# Substitutions in a minibinder against a bacterial outer membrane lipoprotein-sorting protein

Target, outer membrane lipoprotein-sorting protein: MSGGPFRTLIHRTMSLALLPWLLSPALAQEDHARALFEAATRALGGEKYLALTSLMGRGLYSQFDEREQLQALLPFTIYIIYPDRERVEFGRGKDRFIQVNVGARGWIYDGPSRNLRDQKEEEIARFRTAQRRSLETVMRDLWRRSDVKLRYLGERELWFRQRGVGVELIVPLEGEEVDRIQVYFDPHTHLPVKLAYGDEEERFHLYQDFDGIKLPLRIDRYRGDVQVSRASFEEVQVNVPIDPKLFEKPSSPDKVR

Starting binder: SFFLLYFFFYLDIRSFASLAKSIIDDQDPDLSPEEKREKLKKMMKQNADYNGVEYDEEDDDLL

Structure prediction before any mutation:
């Protein structure tokens, strides 16, 4: 009985468990972090998630003051053609605020003032920083880059009844600067629930399935311990055709679609 | 992700002030003109803070 398959399993388990972890702790931590990203990718929809080409969504955007009281509530619409085309509209009709980014360029229509302009260099830079820190960029690109370092953060309680398993991404910037981004995964569903950078964080809730892709319908943003915004999706469509003219700057305010 | 949904906080102060006035007029029609001005100033200071800039005396001209 002791010499049967049970004994062989014990011997193999002991050998595998001891050697790699004792000899290279940094490699074991990086391998653990990569396994978390692989499990999260599967939970998000695997190859379907990685192949997401376009997204169209609508919902409500809430802004809160420093006491977390509702300050503004706006309908929004978003159009994305991955990797680098995004259109966001706030409000409705002729008084919409519209921001469009395509690659390293962008334009803004400020409906209330009927002002149509190119984005300033500062605005483009903020967009690039936000894009680098986005959940899709983290999950579909950053952790797979050979120049990005991964550090396992362990398991912790994130907020009431939500535990998370964390990974830090250390992303090289120009010069010797880095960007540090933390992502936390639900230990049971493997879905990303928190993304943090500096004193800012996003919390992802109400995941739903769209053609085999899991996307959060509610995204809460915090600065420090204070909630500053909520995006609540009412409708999402993945991989639908989007008219590319929506991303072109119109010639005048009266031609804004 | 929805990274442009956070751009609202990063608008330059003039564009932000224009949008915020429209929001206040639409969603808070019962506020007095003074109360609207105070709400707008609060929103503009929050915008400046997110952009890492100081709200200054010239920004009061947008109220």
């Amino acid at each position: 009985m002791s010499g049967g398959p049970f004994r062989t399993l014990i011997h193999r388990t002991m050998s595998l468990a001891l050697l790699p972890w004792l000899l290279s702790p940094a490699l074991a931590q990086e391998d653990h972090a990569r396994a978390l990203f692989e499990a999260a990718t599967r939970a998000l929809g695997g190859e379907k998630y990685l192949a997401l080409t376009s997204l169209m969504g609508r919902g409500l955007y809430s802004q809160f003051d420093e006491r977390e009281q509702l300050q503004a509530l706006l309908p929004f619409t978003i159009y994305i053609i991955y990797p680098d085309r995004e259109r966001v509209e706030f409000g409705r009709g002729k008084d919409r605020f519209i921001q469009v980014n395509v690659g390293a360029r962008g334009w803004i229509y400020d409906g209330p003032s009927r002002n149509l302009r190119d984005q300033k260099e500062e605005e483009i830079a903020r967009f690039r920083t936000a894009q680098r820190r986005s959940l899709e960029t983290v999950m579909r690109d950053l952790w797979r880059r050979s120049d990005v370092k991964l550090r396992y953060l362990g398991e912790r309680e994130l907020w009431f009844r939500q535990r998370g398993v964390g990974v830090e991404l250390i992303v090289p910037l120009e010069g010797e600067e880095v960007d540090r981004i933390q992502v936390y995964f639900d230990p049971h569903t493997h879905l990303p629930v928190k993304l943090a950078y500096g004193d800012e964080e996003e919390r992802f809730h109400l995941y739903q399935d769209f053609d085999g892709i899991k996307l959060p319908l509610r995204i809460d943003r915090y600065r420090g311990d204070v909630q500053v915004s909520r995006a609540s999706f009412e409708e999402v469509q993945v991989n639908v055709p989007i008219d590319p003219k929506l991303f072109e700057k119109p010639s005048s305010p009266d031609k804004v679609r | 992700s929805f990274f442009l949904l956070y751009f609202f906080f990063y608008l330059d102060i003039r564009s932000f002030a224009s949008l915020a006035k429209s929001i206040i007029d639409d969603q808070d029609p019962d506020l007095s003109p003074e109360e609207k001005r105070e709400k707008l100033k609060k929103m503009m200071k929050q915008n400046a803070d997110y952009n890492g800039v100081e709200y200054d005396e010239e920004d009061d001209d947008l109220l």

All structures and binding outcomes here were computed predictions, and none was checked by experiment.

## Design 1: Leu4Ile

Incorporating Leu4Ile was predicted to leave affinity about the same. In the binder's first helix, Leu4 had rested against target Val88 and made a backbone hydrogen bond to target Glu86. Isoleucine kept the Val88 contact but lost the hydrogen bond, suggesting that a similarly sized nonpolar side chain was enough here. The starting binder remained the parent sequence.

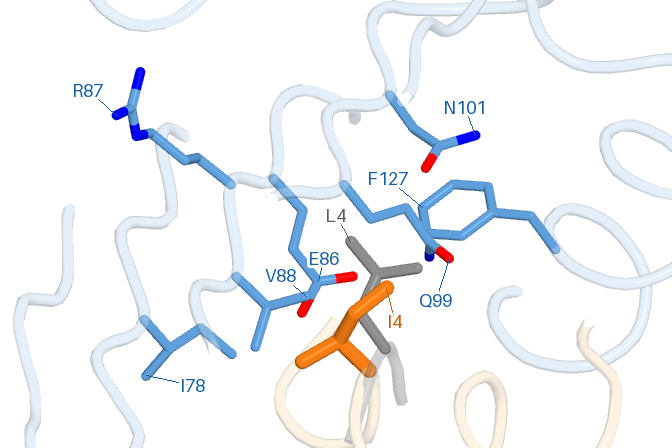
Leu4Ile is shown with the old side chain in gray, the new one in orange and target residues, including Glu86, Val88 and Phe127, in blue. Throughout, dashed lines are the polar contacts of just the one model drawn; the text goes by what most predictions agree on, which may be fewer bonds.

## Design 2: Leu19Phe

Compared with the parent sequence, Leu19Phe produced tighter predicted binding. Leu19, in the binder's second helix, had touched only target Phe97, whereas phenylalanine also reached target Phe90 and Pro112. The larger ring probably filled this aromatic, nonpolar patch more completely, outweighing lost packing between binder Phe8 and target Tyr61 and between binder Gln27 and target Leu73. The substitution was carried forward.

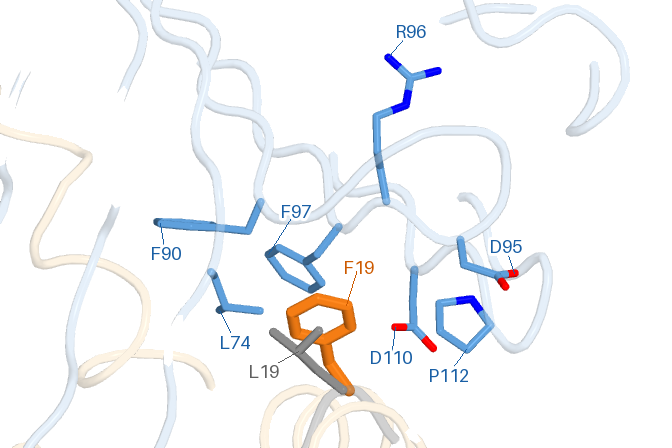
Leu19Phe is shown among target Phe90, Phe97 and Pro112.

## Design 3: Phe3Ser + Ile23Val + Ser32Thr

Predicted affinity for Phe3Ser + Ile23Val + Ser32Thr was classed as improved. In the first helix, binder Phe3 had lain against target Glu86, Phe127, Ala130, Gln131 and Ser134, of which serine retained only Ser134. Val23 in the binder's second helix met target Leu74 as isoleucine had, and loop position 32 made no lasting contact with either side chain.

Binder Leu5 gained target Val88, while binder Tyr6 lost target Ala130 and binder Tyr10 lost a backbone hydrogen bond to target Arg126. These contacts did not explain the gain, and no single substitution could be credited. All three entered the parent sequence.

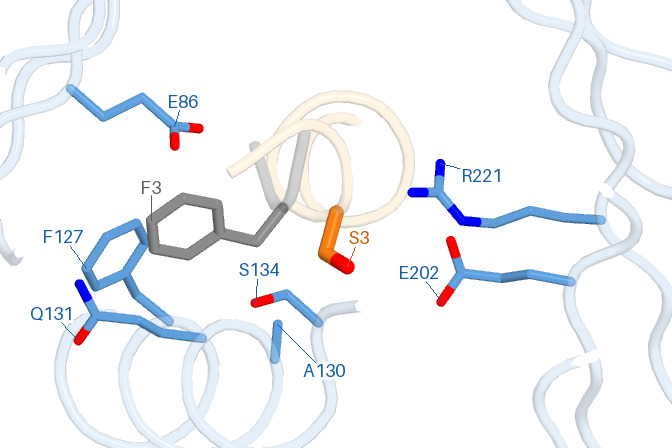
Phe3Ser is shown with target Glu86, Phe127, Gln131 and Ser134.

## Design 4: Val23Asp

The prediction was that Val23Asp greatly weakened binding. Aspartate still lay against target Leu74, which put a carboxylate where valine had offered a nonpolar surface. Removing water from that charge without supplying a partner was the likely cost. Binder Leu5 and Lys39 also lost their packing with target Val88 and Gln71, respectively. Val23 was kept.

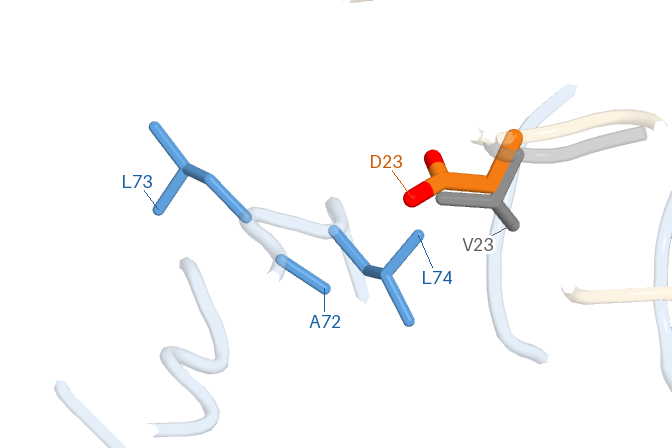
Val23Asp is shown beside target Ala72, Leu73 and Leu74.

## Design 5: Ser1Asn

With Ser1Asn introduced, the computed verdict for binding was essentially no change. The binder's N-terminal residue exchanged a backbone hydrogen bond to target Glu86 for one to target Glu136, and binder Ser3 moved from target Ser134 to Phe127. The terminus appeared to have more than one comparable arrangement. The parent sequence stayed as it was.

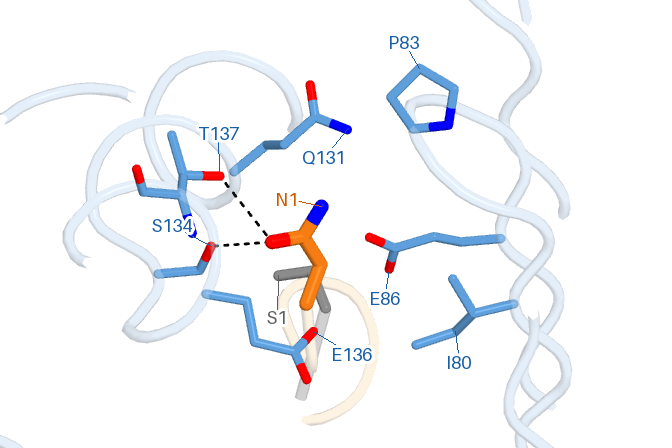
Ser1Asn is shown near target Glu86, Ser134 and Glu136.

## Design 6: Ser15Thr

The modelled interaction with the target benefited from Ser15Thr. Serine in the binder's second helix had hydrogen-bonded to target Arg117. Threonine preserved that bond and added packing against target Phe97, so its combination of a hydroxyl and a methyl group seemed to suit this boundary between polar and aromatic surfaces. Some contacts elsewhere lapsed, including the backbone hydrogen bond from binder Asp12 to target Glu123. Thr15 joined the parent sequence.

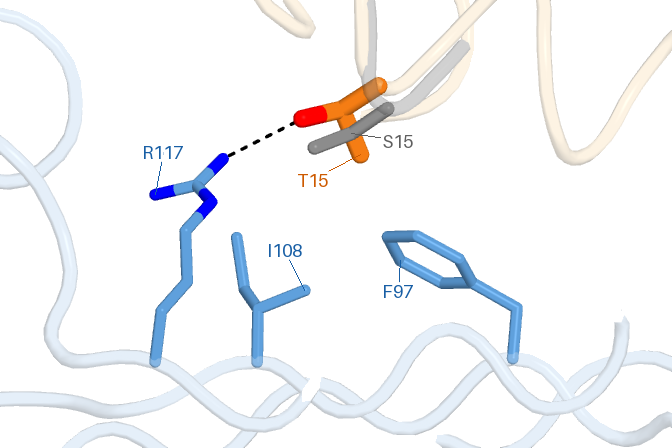
Ser15Thr is shown with target Phe97, Ile108 and Arg117.

## Design 7: Thr15Asp + Val23Ile + Asn47Lys

Incorporating Thr15Asp + Val23Ile + Asn47Lys was predicted to reduce affinity sharply. Binder Asp15 stayed against target Phe97 and turned the hydrogen bond with target Arg117 into a salt bridge. However, it sat close to the negative charges of target Asp110 and Glu123, and binder Asp12 lost its own bridge to Arg117.

Binder Ile23 reached target Ala72 as well as Leu74, while position 47 in the third helix had no consistent partner before or after. Charge repulsion at position 15 was a plausible cause, although that substitution was not tested alone. None of the three was kept.

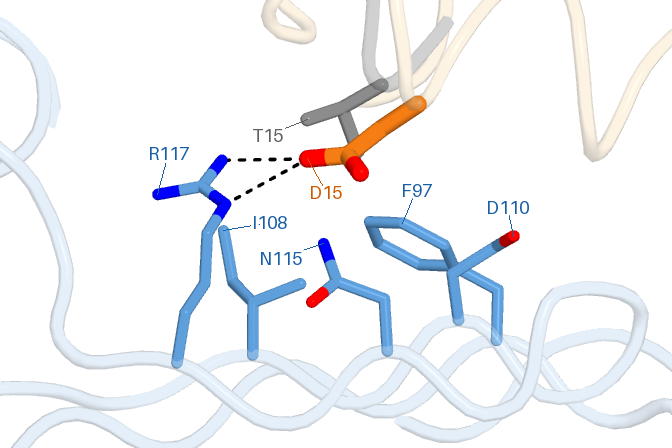
Thr15Asp is shown with target Phe97, Asp110 and Arg117.

## Design 8: Tyr10Phe + Gln27Leu + Gln46Glu

Relative to the parent sequence, Tyr10Phe + Gln27Leu + Gln46Glu produced much looser predicted binding. At binder loop position 10, phenylalanine kept the contacts with target Arg126 but, lacking a hydroxyl, lost the hydrogen bond to target Glu200. Binder Leu27 traded a hydrogen bond to the backbone of target Leu73 for packing with target Leu70 and Gln71.

In the third helix, binder Gln46 had only grazed the target, whereas glutamate hydrogen-bonded to target Gln71 while approaching the like charge of target Glu66. The salt bridge from binder Asp12 to target Arg117 also disappeared. Lost polar bonds and added repulsion could each have contributed, and the set was discarded.

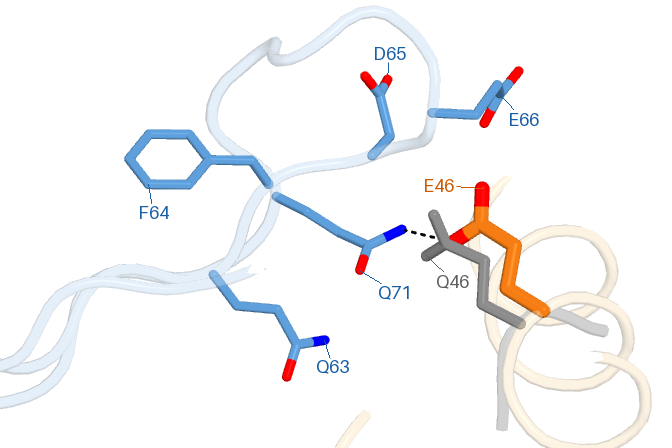
Gln46Glu is shown near target Gln63, Glu66 and Gln71.

## Design 9: Leu4Ile

On the updated parent sequence, predicted affinity for Leu4Ile was classed as unaltered. Leucine had contacted target Glu86, Val88, Gln99 and Phe127, and isoleucine added target Ile78 and Arg87. Touching more residues brought no evident advantage, so Leu4 stayed.

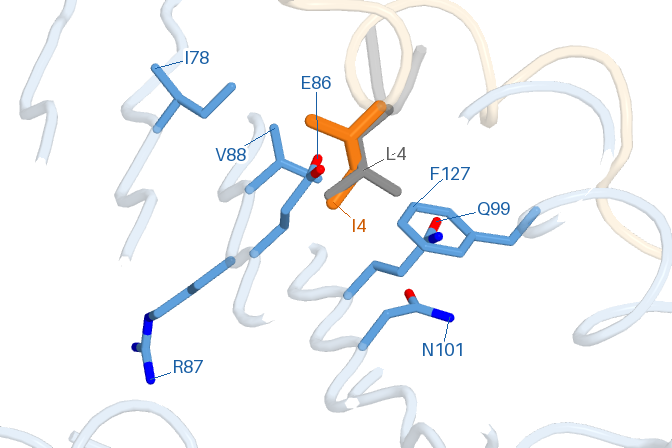
Leu4Ile is shown with target Ile78, Glu86, Arg87 and Val88.

## Design 10: Leu5Glu

The expectation from modelling was that Leu5Glu left binding about unchanged. Leucine in the binder's first helix had contacted target Tyr61, Phe76, Phe90 and Ala231, with a backbone hydrogen bond to Tyr61. Of these, glutamate retained only the Tyr61 packing, but it formed a salt bridge with target Arg221. Binder Leu4 meanwhile picked up target Tyr61 and Phe76. A charged partner and a neighbor taking over the nonpolar surface may have offset the loss. The substitution was not adopted.

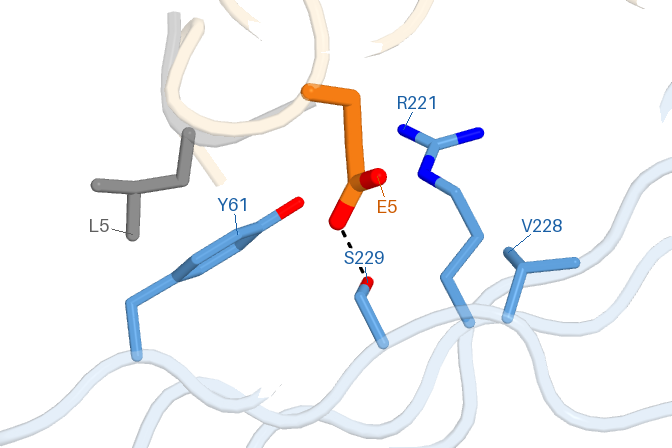
Leu5Glu is shown near target Tyr61 and Arg221, with the old binder laid onto the new pose.

## Design 11: Met43Leu

When Met43Leu was introduced, the predicted verdict for binding was impairment. Both side chains, in the binder's third helix, leaned on target Gln71, but the variant lost the contact between binder Phe19 and target Leu74. Branched leucine may have fitted less easily than flexible methionine, though the local contacts did not show why. Met43 was retained.

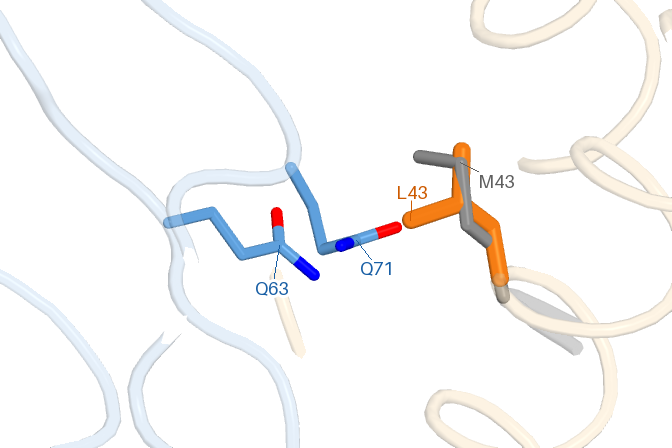
Met43Leu is shown beside target Gln63 and Gln71.

## Design 12: Leu4Val + Leu5Phe + Phe19Arg

The computed interaction between the target and the Leu4Val + Leu5Phe + Phe19Arg variant suffered badly. The binder could not be placed reliably, so no new contacts could be read. In the parent sequence, the two leucines had covered a surface including target Val88, Phe127, Tyr61 and Phe76, while binder Phe19 had nestled among target Leu74, Phe90, Phe97 and Pro112. Arginine seemed poorly matched to that nonpolar patch, but the size changes in the first helix could also have mattered. All three were dropped.

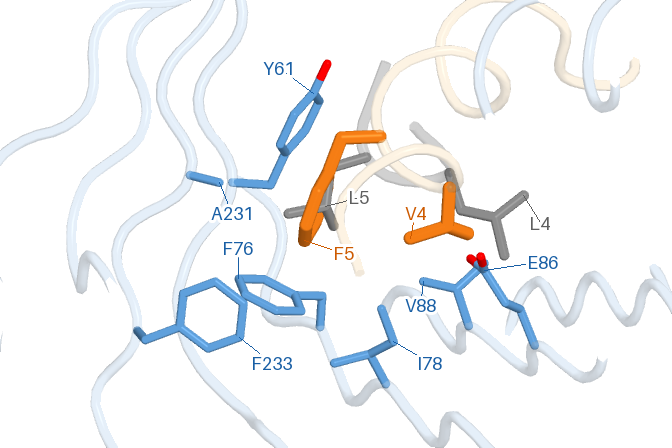
Leu4Val and Leu5Phe are shown with target Tyr61, Phe76, Ile78 and Val88.

## Design 13: Phe7Tyr

Incorporating Phe7Tyr was not predicted to alter affinity appreciably. Phenylalanine in the binder's first helix had contacted target Gln99. Tyrosine also reached target Glu86, Val88 and Phe127 and hydrogen-bonded to Glu86, while binder Ser3 and Phe9 lost target Ala130 and Ser229, respectively. The new bond may only have repaid those losses and the cost of burying a hydroxyl. Phe7 stayed.

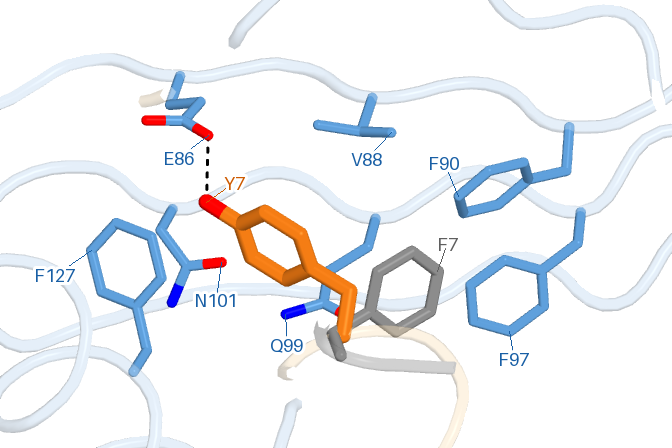
Phe7Tyr is shown with target Glu86, Val88, Gln99 and Phe127.

## Design 14: Phe19Asn

Against the parent sequence, Phe19Asn produced far looser predicted binding. No dependable bound arrangement emerged. Small, polar asparagine presumably could not replace the ring's packing with target Leu74, Phe90, Phe97 and Pro112. Together with the earlier gain over leucine, this pointed to a need for nonpolar bulk at binder position 19. Phenylalanine was kept.

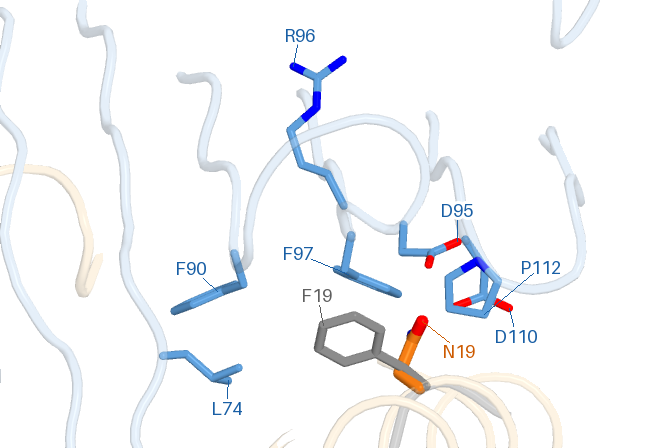
Phe19Asn is shown among target Leu74, Phe90, Phe97 and Pro112, with the variant laid onto the earlier design's pose.

## Design 15: Ser18Lys

Predicted affinity for Ser18Lys was classed as compromised. Serine in the binder's second helix had hydrogen-bonded to target Asp110. Despite its complementary charge, lysine formed no salt bridge and merely brushed target Asp110 and Ser113, perhaps because it was too long for so close a partner. Binder Phe9 also lost target Val228 and Ser229, and binder Phe19 lost target Leu74. Ser18 remained.

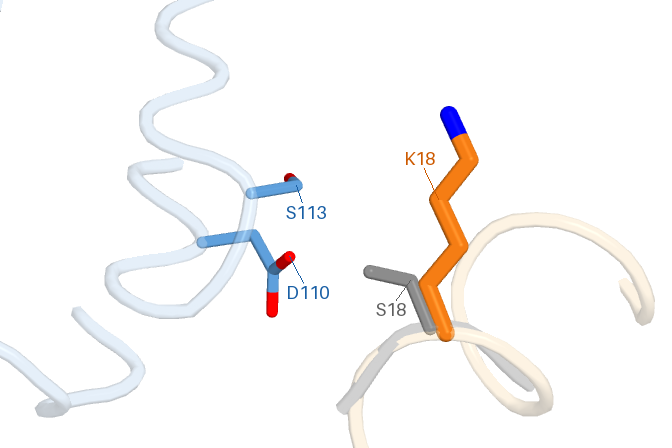
Ser18Lys is shown beside target Asp110 and Ser113.

## Design 16: Gln27Asn

The prediction was that Gln27Asn strengthened binding. In the binder's second helix, both amides hydrogen-bonded to the backbone of target Leu73. Binder Asp49 gained a backbone hydrogen bond to target Arg223, while binder Ser3 and Leu4 lost target Ala130 and Val88, respectively. The shorter side chain may have held the same bond with less loss of freedom, but the contacts alone did not settle this. Asn27 entered the parent sequence.

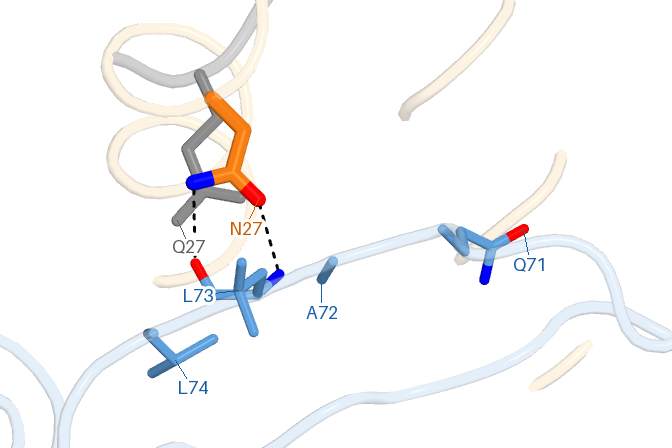
Gln27Asn is shown with target Gln71, Ala72, Leu73 and Leu74.

## Design 17: Ser22Tyr

With Ser22Tyr introduced, the computed verdict for binding was severe impairment. Serine in the binder's second helix had sat against target Pro112, and the variant had no trustworthy position on the target. The likeliest reading was that a tyrosine ring could not fit where the helix approached so closely. Ser22 was retained.

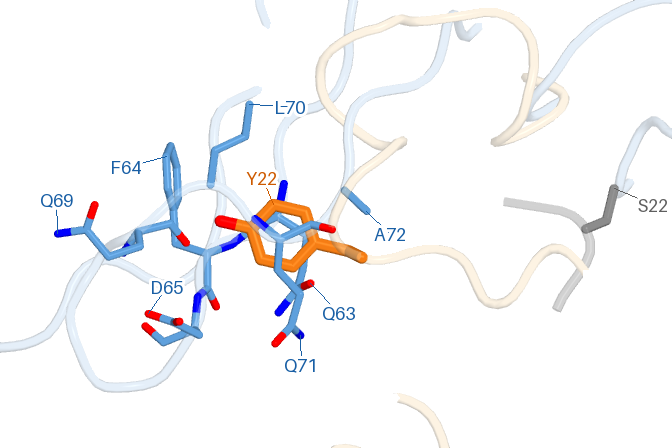
Ser22Tyr is shown with target Gln63, Phe64, Gln71 and Ala72, with the variant laid onto the earlier design's pose.

## Design 18: Leu4Ile

The modelled interaction with the target was essentially unaffected by Leu4Ile. In this parent sequence, leucine faced target Tyr61, Phe76 and Phe90, whereas isoleucine faced target Glu86, Val88, Gln99 and Phe127. Similar outcomes with such different neighbors suggested that the binder's first helix could settle in more than one way. Leu4 was kept.

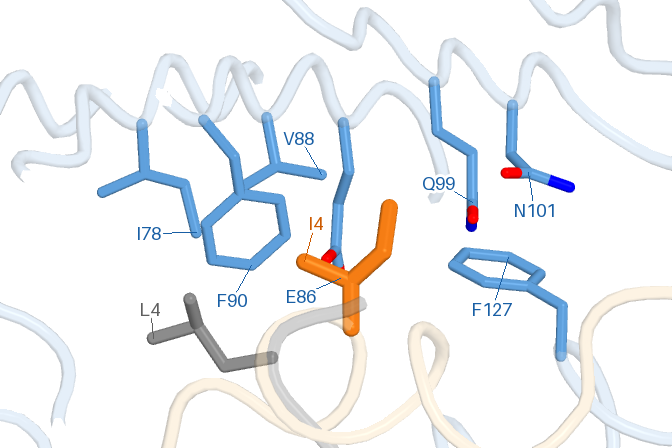
Leu4Ile is shown with target Glu86, Val88, Phe90, Gln99 and Phe127.

## Final sequence

The best design carried Phe3Ser + Ser15Thr + Leu19Phe + Ile23Val + Gln27Asn + Ser32Thr. Its predicted binding was far better than that of the starting binder, and its interface was modelled with confidence.

Final binder: SFSLLYFFFYLDIRTFASFAKSVIDDNDPDLTPEEKREKLKKMMKQNADYNGVEYDEEDDDLL

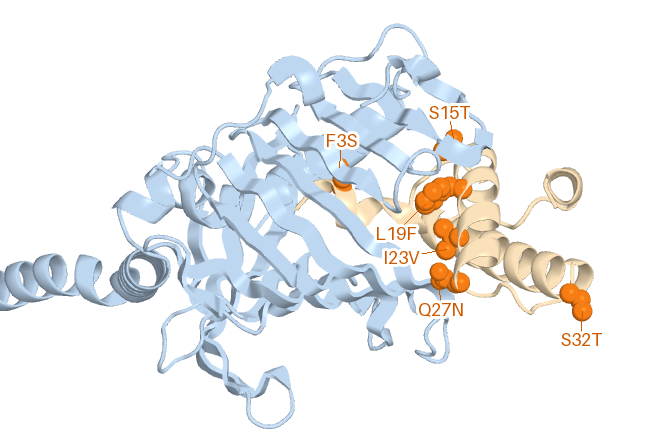
The whole final complex is shown with the target in pale blue, the binder in pale orange and the side chains that differ from the start as orange spheres.

## What the predictions favored

The clearest preferences lay along the binder's second helix. The predictions favored phenylalanine at position 19 against target Leu74, Phe90, Phe97 and Pro112, and a nonpolar residue such as valine at 23 against target Leu74. Around these they favored compact polar side chains: binder Thr15 for target Arg117 and Phe97, Ser18 for target Asp110, Ser22 beside target Pro112, and Asn27 for the backbone of target Leu73.

The first helix supplied broad aromatic and aliphatic packing, with binder Leu4, Phe7 and Phe8 gathered around target Tyr61 in the final model. Its contacts shifted between designs, and it tolerated Ser1Asn, Leu4Ile, Leu5Glu and Phe7Tyr without gaining from them. In the following loop, binder Tyr10 hydrogen-bonded to target Glu200, and binder Asp12 paired with target Arg117 and Lys120. In the third helix, methionine was preferred to leucine at 43, while binder Lys42 and Asp49 formed salt bridges with target Asp65 and Arg223, respectively. None of these three charged binder residues was varied.

The predictions argued against asparagine at binder position 19, negative charge at 23, a bulky ring at 22 and a long lysine at 18. Less certainly, because they appeared only in combinations, they also argued against arginine at 19, acidic residues at 15 or 46 near the target's own carboxylates, and removal of the hydrogen-bonding groups at 10 and 27.